# A helical minibinder against a bacterial DUF3299 protein

The starting design is a 78-residue minibinder that lays its fourth helix across a bacterial DUF3299 domain-containing protein. All structures and binding outcomes here are computed; nothing has been measured.

Target sequence: MLTWEQLRGLDYQTGKMPADLKKLDGTVVRVPGFVIPLEDSDRTVSEFLLVPFPMACIHVPAPPPNQIVHVKMDKGRKIPFDFYGPVWLQGRLKIQRTENMYTESSYFMTGLLAEPYRER

Starting design: SKKKVYEGMRMYIDKYVRPNGDFSDEDIDEMADYLFDRLESGEDSIDFDELRERFGLSDDNLLFMELIYSMFLHLKNQ

Predicted starting complex, target first:
């Protein structure tokens, strides 16, 4: 179980973090979030950013690096994505600065399972 | 505006938390009130134990309540 509050505890300028967050490095965690694709694809994605707000809010400035998880699905698996709906992501967390074509992230994850969050 | 924040929080709770439990409209209103009041007070986190006790939320619902709060915390800090 991983929260955006826990991720917010990393000082991305100094690298300082709470012990509870440091313990999660290299572990399998589960977190809900919204997908921003890093590849041009019809309706599936294997590399993306996970963020705490939907892509439909594109007029909002990007979150800080400690509120972005750079995800690459294990074995290049493709998952469906939805600009308006969140996903459950389970994967191995790595506390590692990465850069992409949009921004930088303080976190990387090897994605093991991603599933859409249920709508009413 | 504050009205739009409250309505947005309620909308996400109604859409993504309500289906995972047996919640009345009043329950959804109270969950939205909780998040809204906490955001207005300047808190940067929510209290999982409090929410679990008050509303009987599952771990998945608690994680999604935290996602909603984090979303509006980001929007507030703009």
């Amino acid at each position: 179980m991983l929260t955006w509050e826990q991720l917010r505890g990393l000082d991305y300028q100094t690298g300082k973090m709470p012990a509870d967050l440091k313990k999660l490095d290299g572990t399998v965690v589960r977190v809900p979030g919204f997908v921003i694709p890093l590849e041009d694809s019809d309706r599936t994605v294997s590399e993306f950013l996970l963020v705490p707000f939907p892509m439909a809010c594109i007029h909002v400035p990007a979150p800080p690096p400690n509120q972005i998880v750079h995800v690459k699905m294990d074995k290049g698996r493709k998952i469906p994505f939805d600009f308006y709906g969140p996903v459950w992501l389970q994967g191995r967390l790595k506390i590692q600065r990465t850069e992409n074509m949009y921004t930088e992230s303080s976190y990387f994850m090897t994605g093991l399972l991603a599933e859409p969050y249920r709508e009413r | 505006s504050k009205k739009k924040v409250y309505e947005g929080m309620r909308m996400y709770i109604d859409k993504y938390v309500r289906p995972n439990g047996d919640f009345s409209d009043e329950d959804i209103d109270e969950m939205a009130d909780y998040l809204f009041d906490r955001l207005e007070s300047g808190e940067d986190s929510i209290d999982f134990d409090e929410l679990r006790e008050r509303f009987g939320l599952s771990d998945d619902n608690l994680l999604f309540m935290e996602l909603i709060y984090s979303m509006f915390l980001h929007l507030k800090n703009q």

Helix 4 begins near target R30 and W88, passes the short target helix bearing W4, E5 and R8, and ends against a proline-rich loop. Midway, binder L67 and M71 cover a largely hydrophobic patch that includes target F34, P52 and F53. To one side, the end of the binder's helix 1 meets target P86, Y117 and E119. Each trial mutates the running best, initially this design.

## Position 66 and the flanking contacts

Trial 1 assesses E66Y, and the variant is predicted to bind far less strongly than the starting design. Binder E66, in helix 4, lies against target T3 and W4 and hydrogen bonds to the backbone of W4 and E5. This resembles a helix cap, in which a carboxylate accepts bonds from exposed amides. A bulky, neutral tyrosine probably cannot substitute, and no reliable pose emerges.

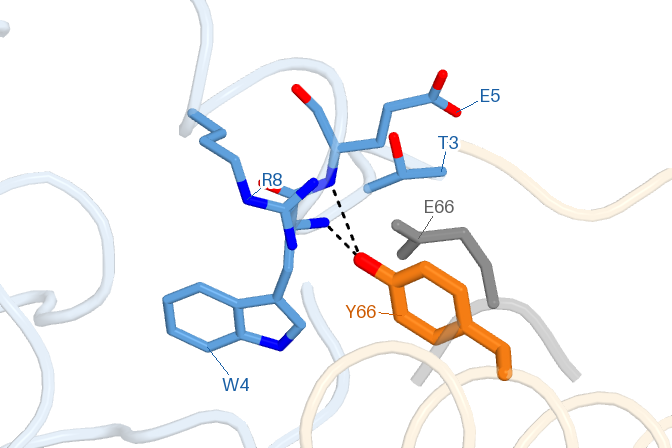
E66Y near target T3, W4, E5 and R8, with the old side chain gray, the new one orange and target residues blue. Dashes in these pictures mark polar contacts in a single prediction; the description keeps to bonds found in a majority of the models.

Trial 2 evaluates K15N, and this binder is expected to bind much more weakly. The helix 1 lysine rests against target E119, whereas the variant cannot be placed with confidence. Asparagine is shorter, uncharged and less favorable in a helix, any of which could contribute.

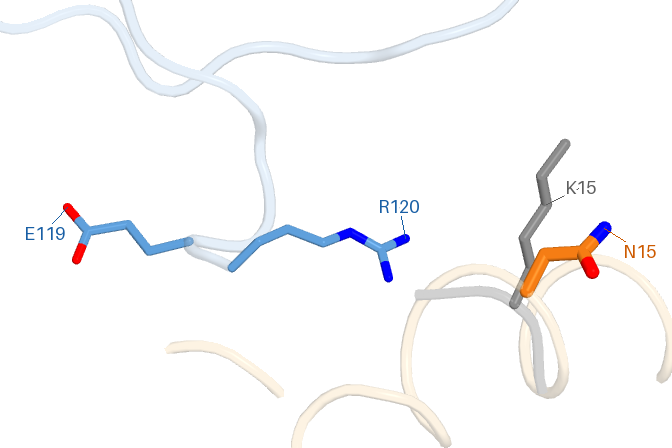
K15N beside target E119 and R120.

With Y16N in trial 3, the modelled complex appears far less stable. Binder Y16 lies against target P86 and Y117, its hydroxyl bonding to the Y84 backbone and its own backbone to Y117. Asparagine has neither the ring nor the reach, which plausibly explains why the docking becomes uncertain.

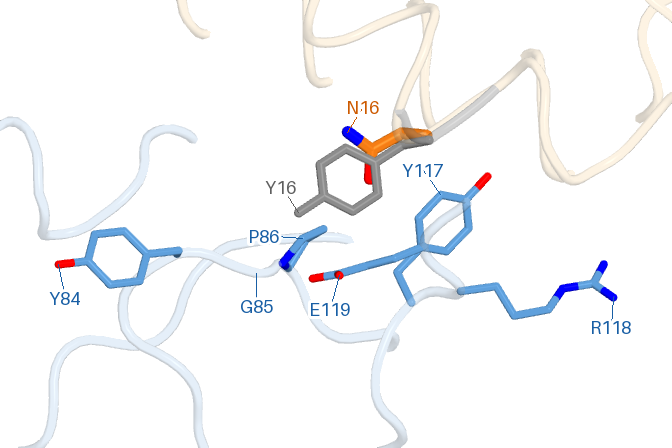
Y16N, laid onto the earlier design's pose, with target Y84, P86 and Y117.

For S45D in trial 4, the predicted interface is much worse. This binder loop serine sits against target E5, so an aspartate would bring like charges together. Repulsion is a reasonable inference, though there is no trustworthy pose to check it against.

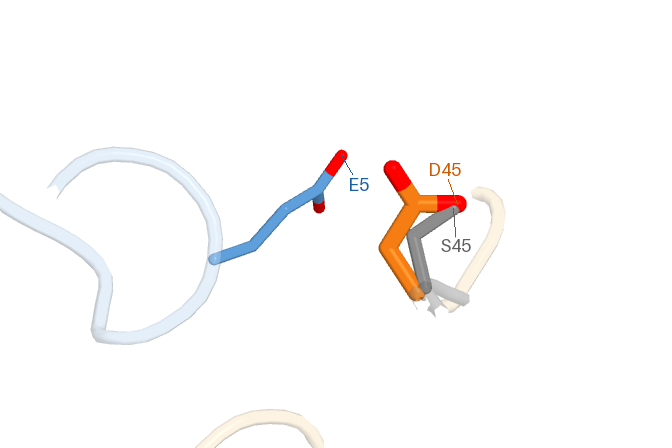
S45D, laid onto the earlier design's pose, beside target E5.

In trial 5, computed binding after E66Q moves sharply downward, again without a dependable pose. Glutamine keeps the size of glutamate and removes the like charge near target E5, so the result suggests that the charged cap is worth more than that repulsion costs. The starting design remains the running best.

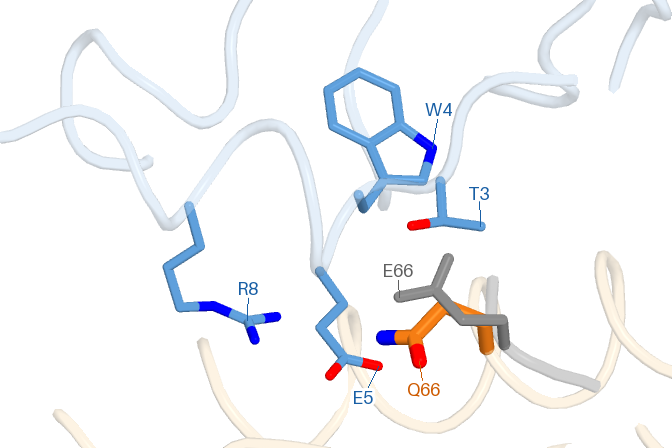
E66Q near target T3, W4, E5 and R8.

## Along helix 4

Trial 6 assesses L63A, and the variant is predicted to bind more strongly than the running best. The leucine touches target M1, P32 and W88; alanine keeps M1 and W88 but gives up P32. Meanwhile, binder E66 gains contact with target E5 and a salt bridge to R8. The smaller side chain may let the helix settle more comfortably. L63A is carried forward.

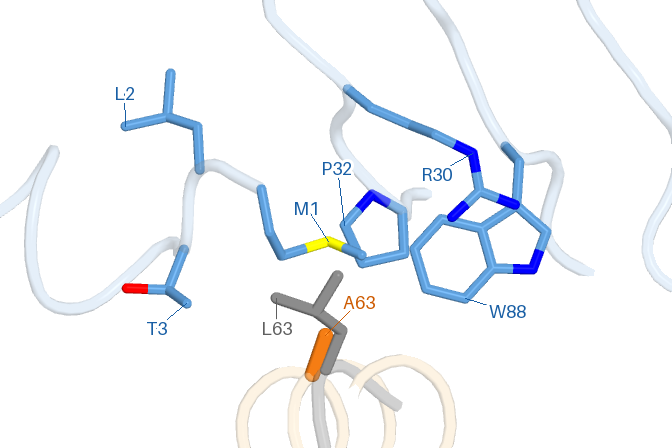
L63A among target M1, R30, P32 and W88.

Trial 7 evaluates H74F, which is expected to bind far more weakly than the L63A design. Binder H74 nestles among target F53, V60 and P63 and hydrogen bonds to the backbone of P61. Phenylalanine is larger and cannot make that bond, and the variant finds no convincing placement. Hydrophobic as it looks, this site seems to need a polar ring.

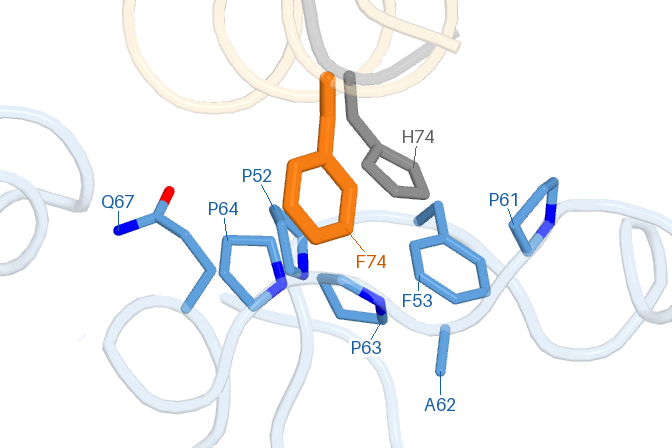
H74F, laid onto the earlier design's pose, with target F53, P61 and P63.

Carrying D60E in trial 8, the modelled complex appears about as stable as the running best. Either acid forms a salt bridge with target R30 and leans on W88, so the extra methylene seems easily accommodated. Binder Q78 picks up target V60 without evident benefit, and D60 stays.

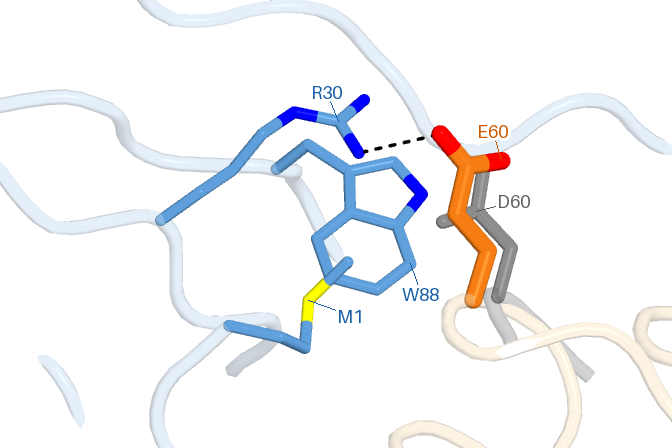
D60E with target M1, R30 and W88.

For L73F in trial 9, the predicted interface is worse. The leucine rests against target R8, while the phenylalanine holds no consistent target contact. Binder E66 loses its R8 salt bridge and its packing against E5, and binder S70 comes away from target W4. The ring may disturb this corner more than a new hydrogen bond from binder N61 to target Y117 can repay. L73 is kept.

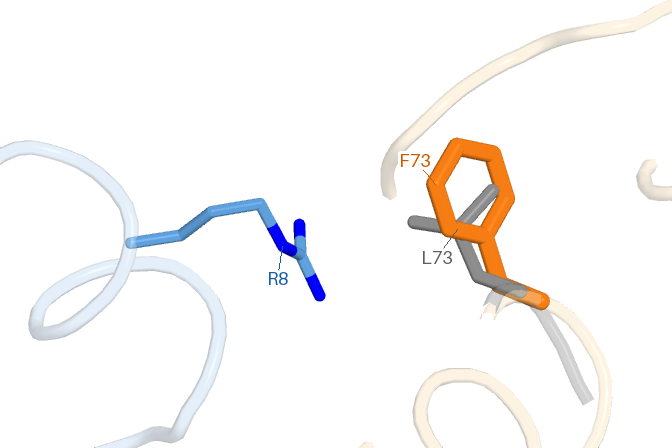
L73F beside target R8.

In trial 10, computed binding after L75P moves downward. The leucine contacts target V60, whereas proline only grazes H59, V60 and P61. Proline lacks the amide hydrogen a helix needs and probably distorts the end of helix 4. Consistent with that, binder H74 loses target F53 and its bond to P61, and binder S70 loses W4. The mutation is dropped.

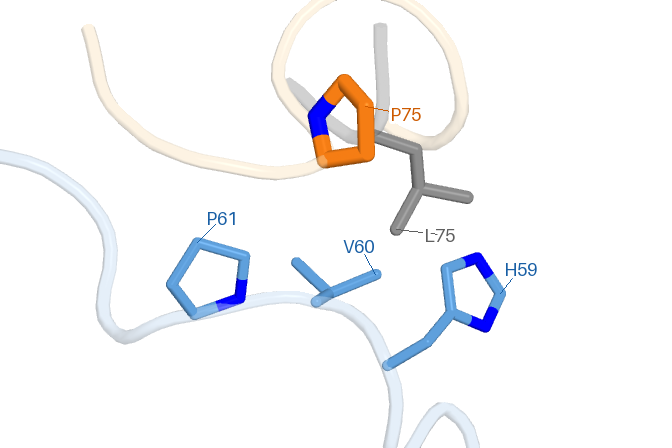
L75P near target H59, V60 and P61.

Trial 11 assesses S70A, and the variant is predicted to bind more strongly. Serine touches target W4 and hydrogen bonds to R8; alanine keeps only W4. The salt bridge from binder E66 to R8 also goes, while binder A63 now reaches target P32. Alanine favors a helix and suits a tryptophan neighbor, which may outweigh the lost polar bonds. The running best becomes L63A/S70A.

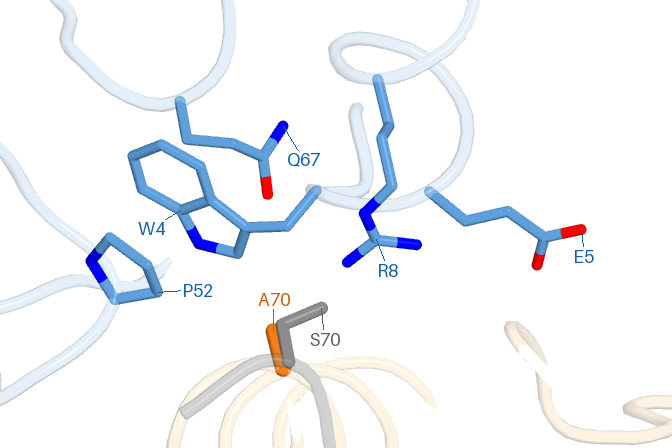
S70A with target W4, R8 and P52.

Trial 12 evaluates E66D, and this binder is expected to bind more strongly than the running best. Aspartate keeps the contacts with target T3 and W4 and the bonds to the W4 and E5 backbone, and it still lies near the E5 charge. Elsewhere, binder A70 gains target P52, and binder Y16 recovers its bond to the Y84 backbone, which had lapsed along the way. A shorter acid may preserve the cap while seating the helix closer. E66D joins L63A/S70A.

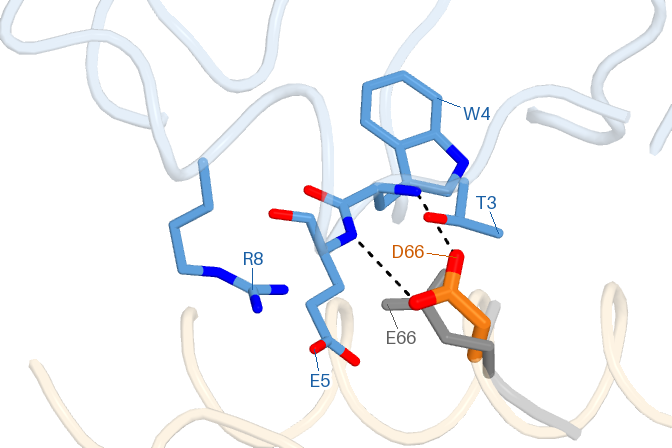
E66D near target T3, W4, E5 and R8.

## The loop after helix 1

Carrying G21Y in trial 13, the modelled complex appears far less stable. Neither residue makes a lasting target contact, yet binder K15 loses its backbone bond to target Y117, binder Y16 its bond to Y84, and binder F64 its contact with P32. The effect is presumably indirect: glycine may permit a loop conformation that positions the end of helix 1. G21 stays.

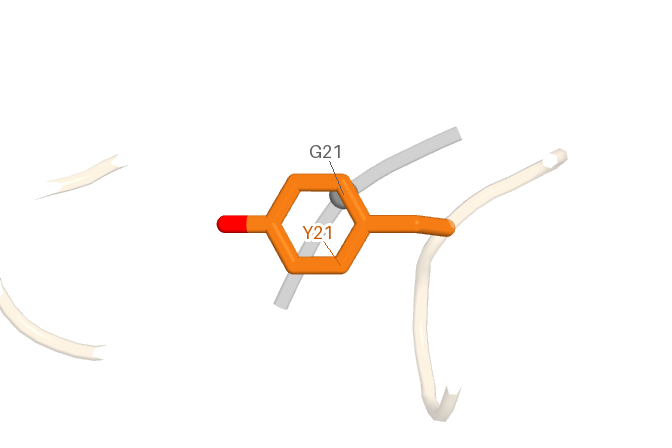
G21Y, with no target residue close enough to be drawn.

## The N-terminal half of helix 4

Trial 14 revisits D60E, now on L63A/E66D/S70A, and the predicted interface binds essentially no differently. The salt bridge to target R30 and the contact with W88 again persist, suggesting that this site is indifferent to which acid it gets. D60 is retained.

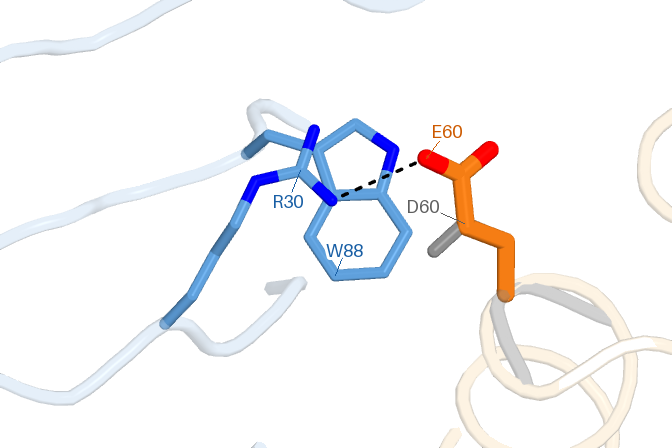
D60E with target R30 and W88.

In trial 15, computed binding after D59E moves neither appreciably up nor down. Both acids merely brush target M1, so this conservative change at the rim has little to alter, and it is not adopted.

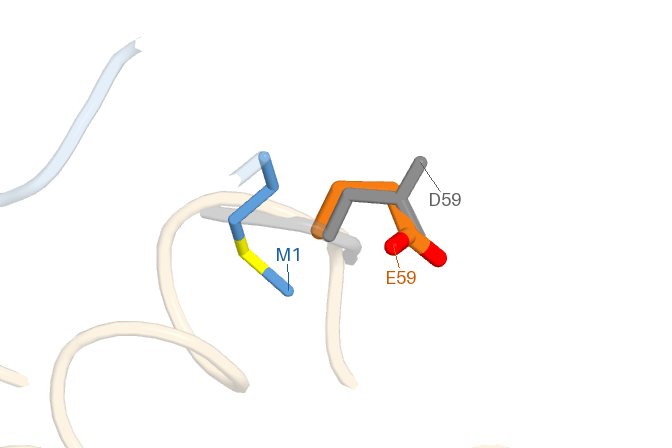
D59E near target M1.

Trial 16 assesses F64W, and the variant is predicted to bind about as strongly as the running best. Both rings lie against target P32, P86, W88 and Y117. Binder I46 gains a backbone hydrogen bond to target E5, while binder Y16 loses its bond to Y84. There seems to be room for the larger ring but no net reward, so F64 stays.

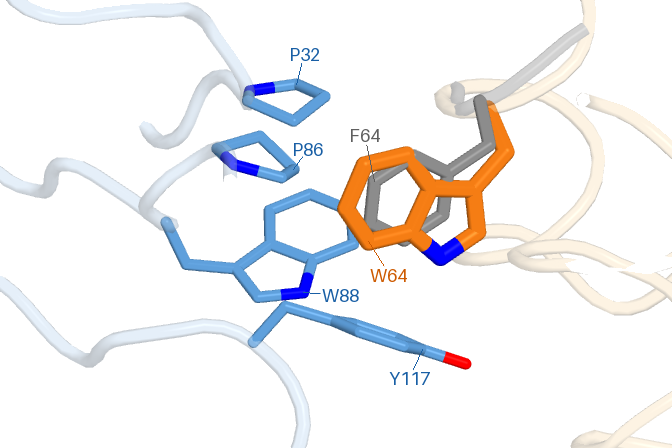
F64W among target P32, P86, W88 and Y117.

Trial 17 evaluates D66G, which is expected to bind more weakly. Glycine gives up the capping bonds to target W4 and E5 and the contact with T3, and hardly reaches W4 at all. Binder K15 also loses its backbone bond to target Y117. Losing the carboxylate is the likely cause, perhaps compounded by glycine loosening the helix. D66 is kept.

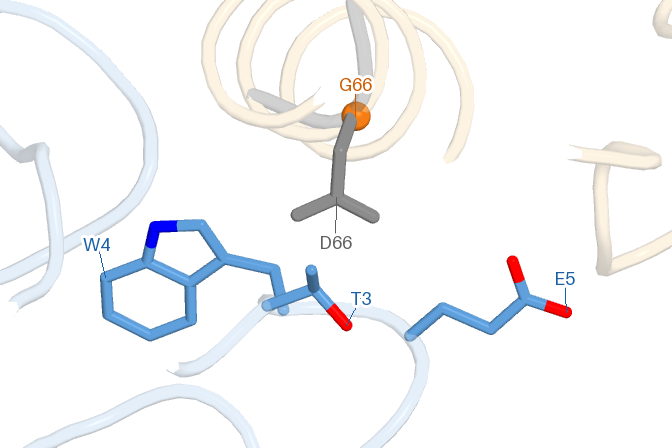
D66G near target T3, W4 and E5.

## What this target wants

The best design overall is L63A/E66D/S70A, with a confidently modelled interface and far better predicted binding than the start.

Final design: SKKKVYEGMRMYIDKYVRPNGDFSDEDIDEMADYLFDRLESGEDSIDFDELRERFGLSDDNLAFMDLIYAMFLHLKNQ

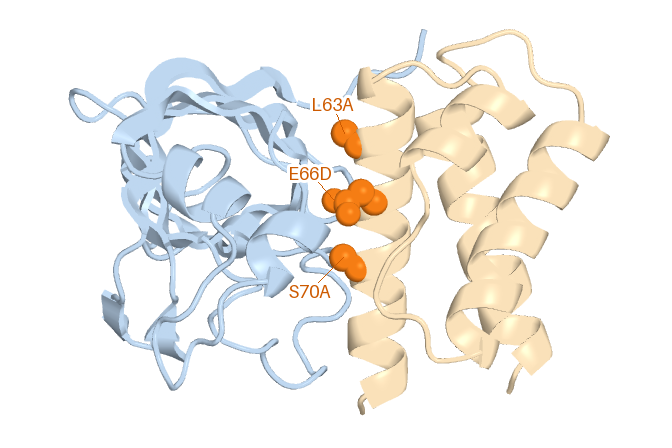
The final complex, with the target pale blue, the binder pale orange and the side chains that differ from the start as orange spheres.

The predictions favor a helix with small side chains where it seems to approach the target most closely: alanine at binder position 63, against target M1, P32 and W88, and at 70, against W4 and P52. Between them, position 66 needs an acid to cap the target helix at W4 and E5, preferably aspartate. Tyrosine, glutamine and glycine all fare worse than the acid they replace.

Binder L67 and M71 cover the central hydrophobic patch, although neither was varied. Around them, the models accept either acid at 60, facing target R30, and either phenylalanine or tryptophan at 64. They favor keeping histidine at 74 and tyrosine at 16, rings that combine packing with a hydrogen bond to the target backbone, along with lysine at 15 and leucine at 73 and 75.

The predictions argue against an acid at binder position 45 beside target E5, phenylalanine at 73 or 74, proline near the end of helix 4, and a bulky replacement for the loop glycine at 21, even though that residue makes no steady contact with the target.